Q: What is the target, and where does the binder sit?

A: It is a DUF4404 domain-containing protein from Oceanospirillaceae. The modelled site is mostly helical, with nonpolar side chains interspersed with charged ones. All structures and binding effects here are computed, not measured.

Q: The target sequence is: MPETAIKEQLQALHQALGEHPELDNETKQLMQQVAQDIENMEQGDASDIAAGLKEQVIHFDNDHPTLAAVVRQIIDTLGRIGV

The starting minibinder, 87 residues long, is: SPRARALEEHLSAMESALEEIKATDSLEEKKRLTRKILANMLRIEATIDSGTSPAFLERYNRAFDEALDLFDEFEEEVEAEAAAANN

Folding the sequences together gives this model.
Amino acid sequence: MPETAIKEQLQALHQALGEHPELDNETKQLMQQVAQDIENMEQGDASDIAAGLKEQVIHFDNDHPTLAAVVRQIIDTLGRIGV
Amino acid sequence: SPRARALEEHLSAMESALEEIKATDSLEEKKRLTRKILANMLRIEATIDSGTSPAFLERYNRAFDEALDLFDEFEEEVEAEAAAANN
């Protein structure tokens, strides 16, 4: 029933990134694309955009499964609360 | 450097959004500002490297902590509105 709070998800993201000081350029570019898509979200279609973002995050799973899990949780939360 | 300039732009945008969200009562504006804050946090995390100055990192850590507090308050506000709408 209780969902993980955005606060906890962001703390986990920050910690996961600190454990990977040598993040490869492809992963960095993907994170920047995810950030751009989040900022460009339009009201009314948040869940469709969230599904597309989760598809992009699949590319994290091969190299950074912990990071991918945290980013996916953040995206799920944004879709549920309509951000 | 181009990296340092990009970091400054992202953090400045984040800090401005954090100030703006404190001044707004509109839930829709808070949603927009929350997306802006989160997006710039992701951009900063993707850009930081071993050459990033300690002064920048200290500034970012303060903004990060402030954002966590605001996100916690924001999530509670959204949940309360959703509960009221279901009545």

How are mutants compared?

A: Each is built from and judged against the baseline, the best design so far. Substitutions are always in the binder, and target residues are identified as such.

Q: The first mutant has R to W at position 35 and F to L at 64. R35 rests against target I38, M41 and V83, and F64 against target L10 and H14. True or false: binding changes very little.

A: False; predicted binding deteriorates sharply. No reliable bound arrangement emerges, so contacts cannot show which substitution is responsible.

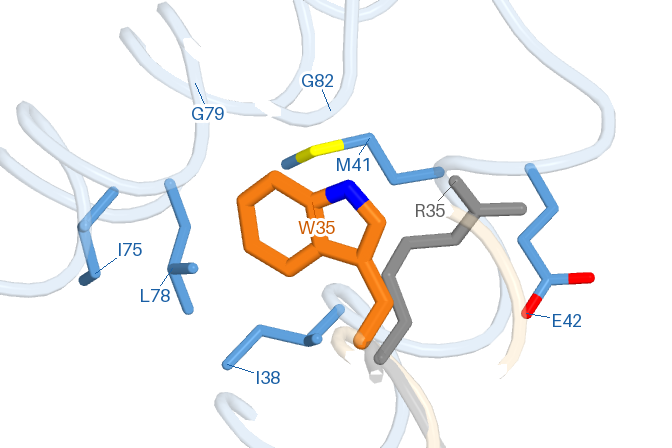
R to W at position 35 near target I38, M41 and L78, with the old side chain gray, the new one orange and target residues blue. Here and below, any dashes link polar atoms that lie close in one sampled model; the description keeps to bonds found in a majority of the models.

Q: Take L to R at position 68 and E to D at 75. L68 touches target K7, L10 and Q11, while E75 hydrogen-bonds to the target's I6 backbone. Does this raise, lower or preserve binding?

A: It greatly lowers predicted binding, leaving the binder's placement uncertain. Arginine may be unwelcome beside target K7, and the shorter aspartate may miss the backbone.

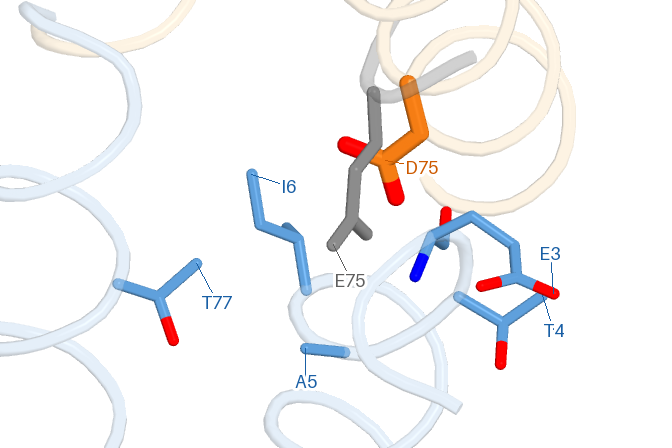
E to D at position 75, with target E3, A5 and I6.

Q: What comes of E to N at position 28 and K to N at 31? E28 grazes target Q43, and K31 lies against target G82 and V83.

A: No meaningful shift is predicted, so the baseline stays. N31 touches target L78 and I81 and hydrogen-bonds to the former's backbone, perhaps offsetting lost contacts with target V83.

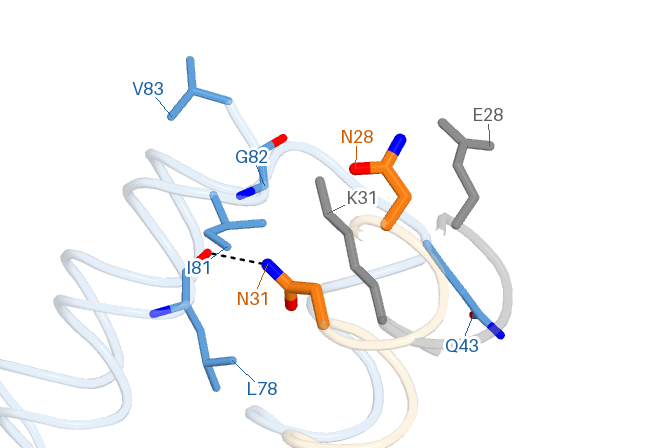
K to N at position 31 and E to N at 28, with target Q43, L78 and I81.

Q: Do A to F at position 39 and R to Y at 43 help or hurt? Both original residues meet target A35 and E39, with R43 forming a salt bridge to the latter.

A: They hurt, by prediction, and yield no dependable pose. Removing the salt bridge or crowding the target's helix could explain it.

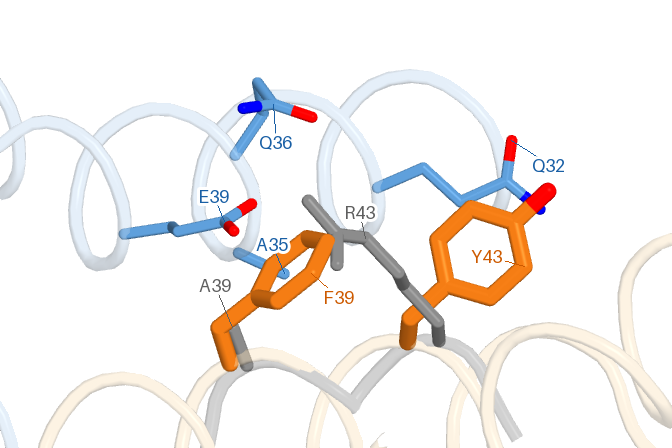
A to F at position 39 and R to Y at 43, with target A35 and E39.

Q: Consider R to W at position 35, K to Y at 36, L to F at 38 and F to Y at 71. R35 contacts target I38, M41 and V83; K36 skims target E39; L38 meets target I38, I74 and L78; F71 meets target I6 and L10. Is binding better, or not?

A: Not better; it is predicted to be about unchanged. W35 reaches target A50, L53 and I75, and F38 keeps leucine's partners, but contacts with target V83 disappear. Since tryptophan is tolerated here, suspicion for the first mutant shifts toward position 64.

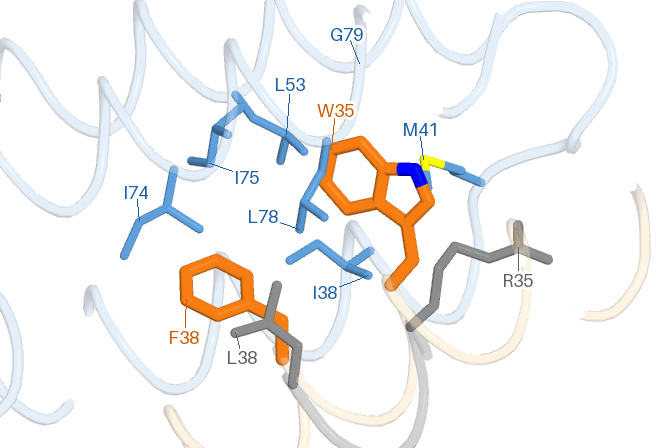
R to W at position 35 and L to F at 38, with target I38, L53 and L78.

Q: Next come L to K at position 38 and F to Y at 64. L38 sits against target I38, I74 and L78, and F64 against target L10 and H14. True or false: binding hardly moves.

A: False; computed binding falls steeply, with no trustworthy pose. Burying lysine's charge among nonpolar residues is probably costly, though tyrosine's hydroxyl may contribute.

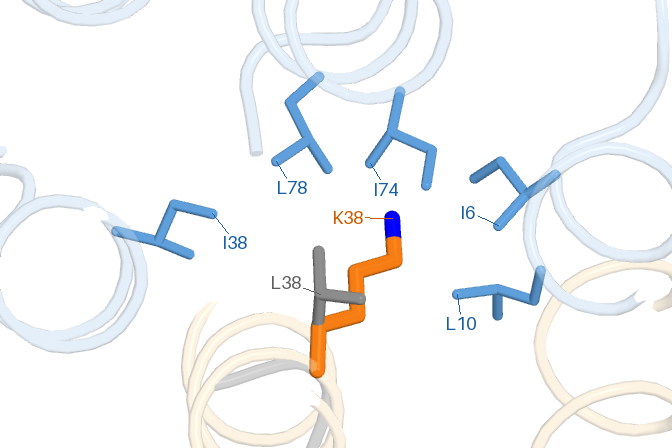
L to K at position 38, overlaid on the earlier design's pose, with target I38, I74 and L78.

Q: Do E to Y at position 75 and V to S at 78 raise, lower or preserve binding? E75 hydrogen-bonds to the target's I6 backbone, and V78 touches target I81.

A: They lower expected binding. Y75 meets target P2 and T77 without that hydrogen bond, and S78 only brushes target I81. Either loss could matter.

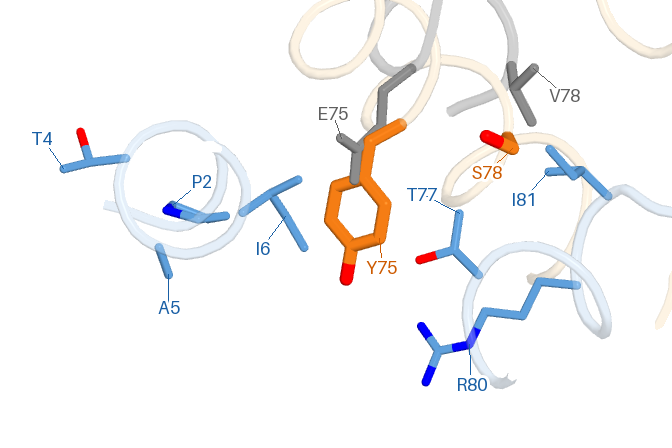
E to Y at position 75 and V to S at 78, with target P2, I6, T77 and I81.

Q: What is the outcome of E to S at position 9 and E to L at 45? E9 has no lasting target contact; E45 hydrogen-bonds to target H14 and touches target L17.

A: A predicted improvement, making this the baseline. L45 gives up the hydrogen bond and settles against target L13 and L17, which plausibly prefer a nonpolar neighbour to a charged one.

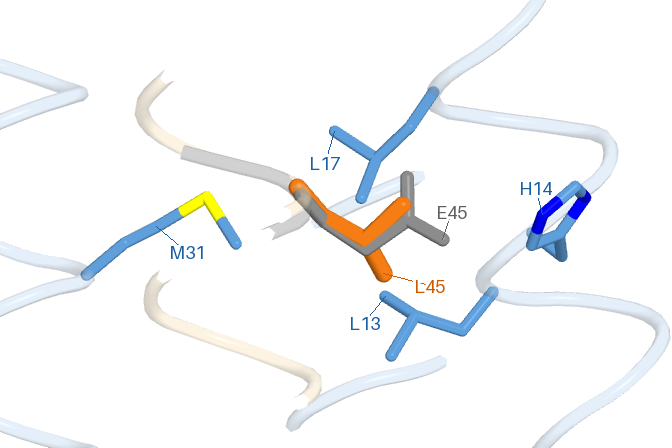
E to L at position 45, with target L13, H14 and L17.

Q: Now take M to I at position 41, D to E at 72, V to I at 78 and A to L at 82. M41 grazes target L10, D72 touches target K7, V78 touches target I81, and A82 has no regular partner. Help or hurt?

A: They help in the prediction, and all four carry forward. E72 forms a salt bridge with target K7, probably through its longer reach, while I78 retains target I81. I41 and L82 make no consistent contact. No single substitution can take the credit.

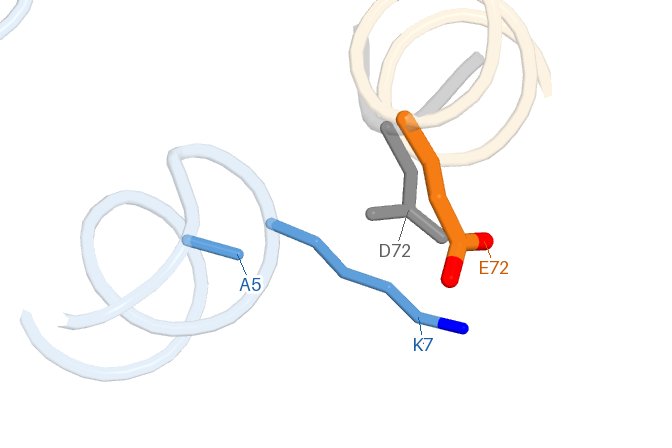
D to E at position 72, with target A5 and K7.

Q: Is binding better after F to L at position 71 and A to R at 85? F71 leans on target I6 and L10; A85 has no stable contact.

A: Better, yes, as modelled, and both join the baseline. L71 only skims those residues, and R85 stays unengaged. However, L38 gains target I6, and the S50 backbone hydrogen-bonds to target E22, so the smaller side chain may let the binder settle differently.

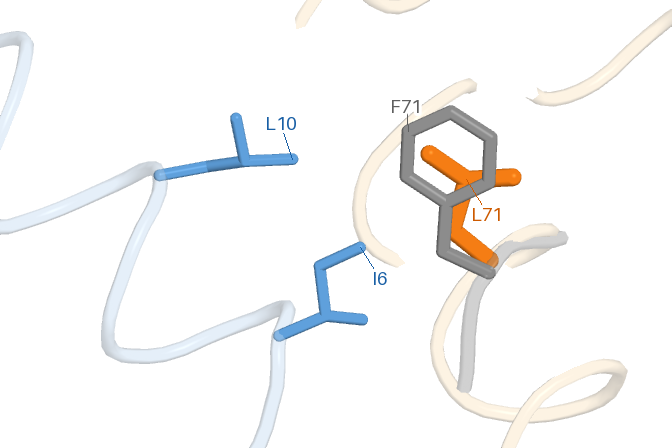
F to L at position 71, with target I6 and L10.

Q: True or false: K to V at position 31 and L to H at 68 change binding very little. K31 touches target G82 and V83, hydrogen-bonding to the glycine's backbone; L68 meets target K7, L10 and Q11.

A: False; predicted binding is far worse. V31 touches only target I81, while H68 hydrogen-bonds to the target's K7 backbone and loses target Q11. A bulky polar group may fit poorly beside target L10, though valine could share the blame.

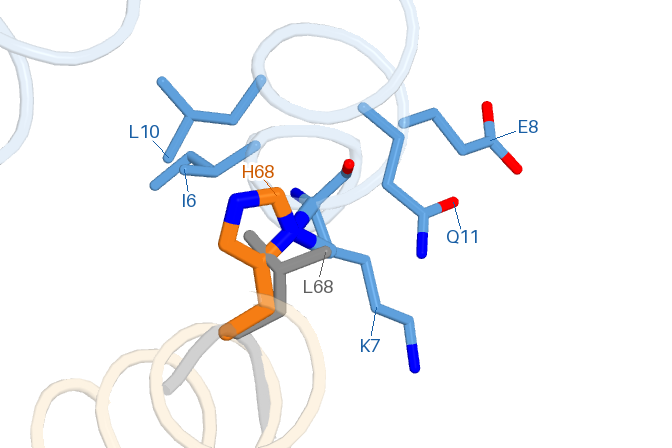
L to H at position 68, with the old binder overlaid on the new pose beside target K7, L10 and Q11.

Q: Do E to S at position 19 and I to K at 48 raise, lower or preserve binding? E19 lacks a steady partner, and I48, in a loop, brushes target P21.

A: They preserve computed binding and are not kept. K48 still just brushes target P21 and S19 remains free, suggesting both positions are peripheral.

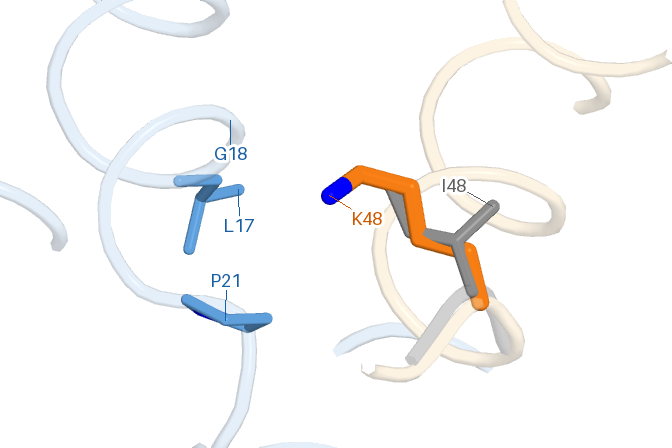
I to K at position 48, with target L17, G18 and P21.

Q: What follows from L to R at position 45 and D to V at 69? L45 now contacts target L13, H14 and L17, and D69 scarcely reaches target K7.

A: A reduction in predicted binding. R45 keeps target L17 and hydrogen-bonds to its backbone but loses the other two, and D49 comes close to the like-charged target E22. Charge at position 45 again seems a poor match.

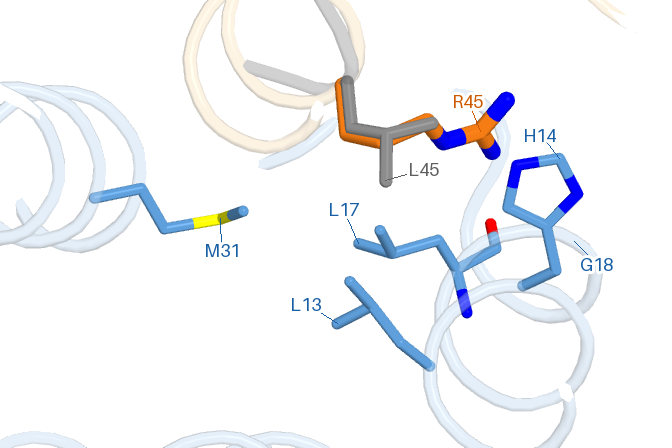
L to R at position 45, with target L13, H14 and L17.

Q: Do R to K at position 35 and E to D at 75 help or hurt? R35 touches target I38, M41 and V83. E75 touches target A5 and I6, makes its backbone hydrogen bond and forms a salt bridge with target R80.

A: They hurt modelled binding, despite conserving charge. K35 stays with the same partners, but D75 touches only target E3. Glutamate's length probably matters.

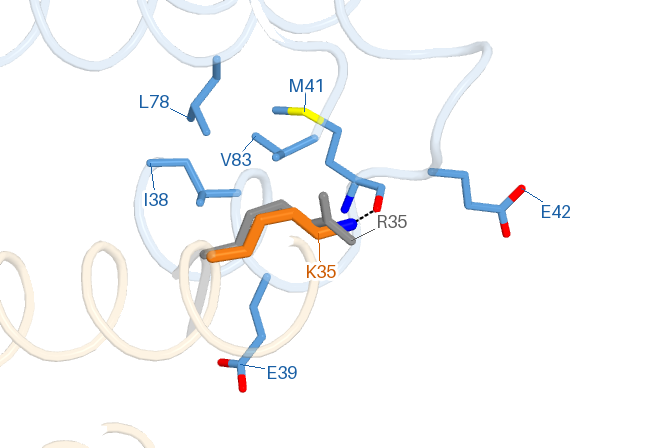
R to K at position 35, with target I38, M41 and V83.

Q: Is binding better with L to A at position 68 and I to V at 78? L68 rests on target K7, L10 and Q11, and I78 on target I81.

A: Not better; the prediction is about level, and the baseline stands. A68 makes only faint contact, V78 keeps target I81, and D69 gains a possibly compensating salt bridge with target K7. Position 68 seems to tolerate shrinking better than polar bulk.

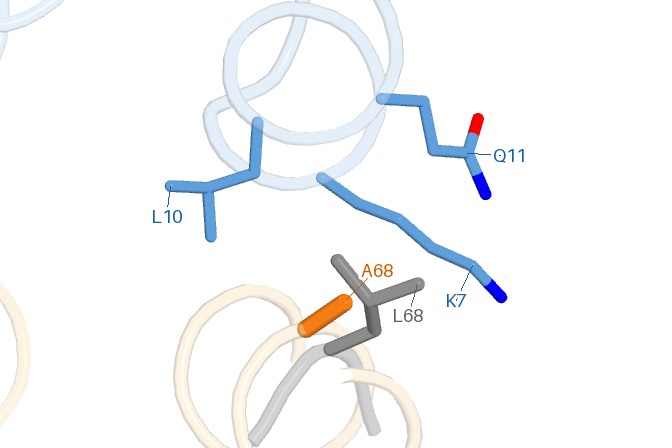
L to A at position 68, with target K7, L10 and Q11.

Q: True or false: K to Y at position 31 and L to Y at 45 leave binding much the same. K31 engages target G82 and V83, and L45 target L13, H14 and L17.

A: True, as predicted, so neither is retained. Y31 spreads across target Q43, L78, I81 and G82, while Y45 hydrogen-bonds to target H14 and keeps target L17. Lost contacts with target V83 may cancel the gains.

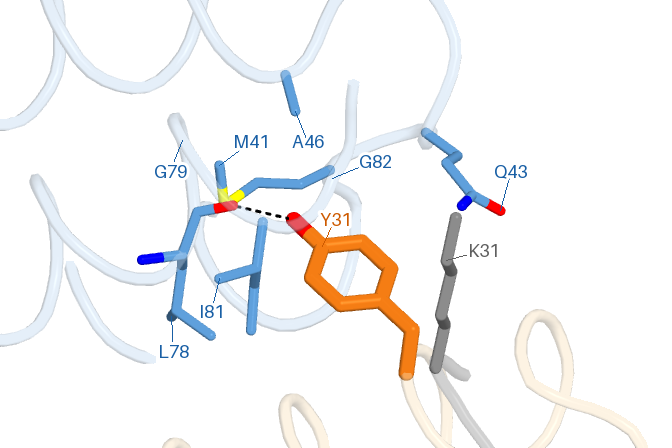
K to Y at position 31, with target Q43, L78, I81 and G82.

Q: Do L to W at position 45 and F to A at 74 raise, lower or preserve binding? L45 lies against target L13, H14 and L17; F74 now only grazes target V83.

A: They raise predicted binding and enter the baseline. W45 covers target H14 and L17 and hydrogen-bonds to the histidine, while A74 has no lasting contact. Tryptophan plausibly suits this spot by combining a broad nonpolar face with a hydrogen-bond donor, though its effect is not isolated.

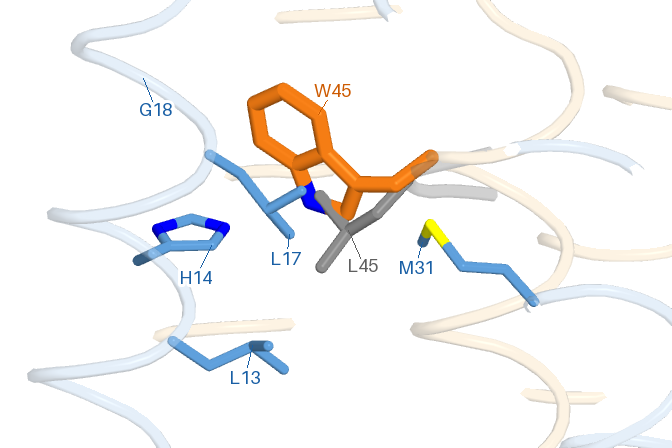
L to W at position 45, with target L13, H14 and L17.

Q: What results from N to V at position 61 and F to L at 64? N61 lightly touches target H14, and F64 sits on target L10 and H14.

A: A large reduction in expected binding. Both new residues touch target H14, but L64 loses target L10. The phenyl ring may be needed to span the two.

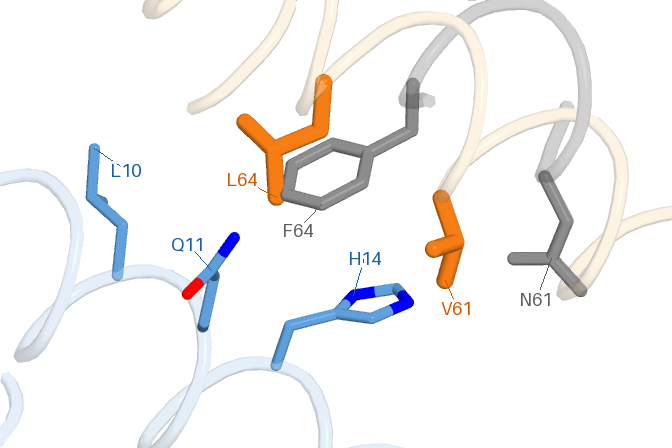
F to L at position 64 and N to V at 61, with target L10, Q11 and H14.

Q: Do D to E at position 49 and D to N at 69 help or hurt? D49 sits near the like-charged target E22, and D69 forms a salt bridge with target K7.

A: Neither, by prediction, so the baseline holds. E49 skims target K28 and N69 skims target K7. Relieving the repulsion may balance losing the salt bridge.

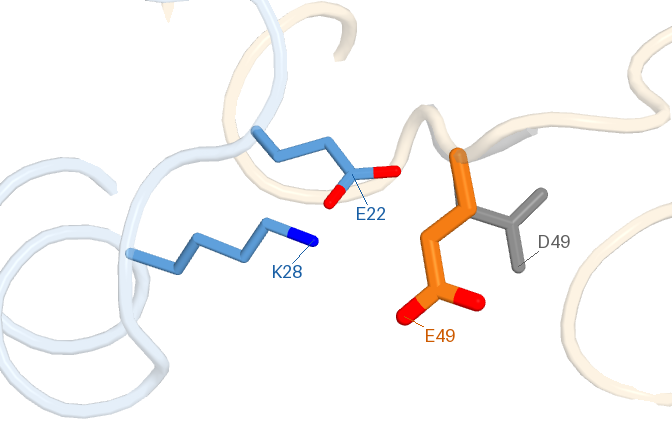
D to E at position 49, with target E22 and K28.

Q: Which design is best overall?

A: The mutant that introduces W45 and A74, predicted to bind far better than the start, with a confidently modelled interface. It also carries S9, I41, L71, E72, I78, L82 and R85.

Its sequence is: SPRARALESHLSAMESALEEIKATDSLEEKKRLTRKILANILRIWATIDSGTSPAFLERYNRAFDEALDLLEEAEEEIEAELAARNN

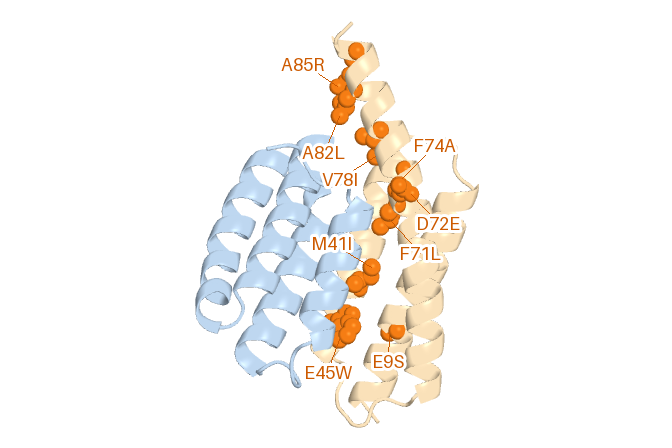
The final complex, with the target pale blue, the binder pale orange and side chains differing from the start as orange spheres.

Q: What does this target want from a binder?

A: The predictions favor a nonpolar core supplied by the binder's second and third helices. F64 spans target L10 and H14, and every mutant replacing it fares far worse, though each has another substitution too. Position 45 favors a sizeable uncharged side chain against target H14 and L17, with tryptophan in the best design. Position 38 accepts leucine or phenylalanine near target L78, and leucine appears sufficient at 71. L42 meets target L13 and A35, although it is never varied, and I78 and L82 cover target I81.

Around that core, the predictions favor complementary charges with enough reach: E75 for target R80 and the target's I6 backbone, E72 for target K7, R43 for target E39 and, more replaceably, R35 for target E42.

They argue against charge at 38 or 45, bulky polar residues at 68, replacing F64 or E75, and aromatic residues at 39 and 43 together. Because the substitutions come in groups, each preference remains an inference.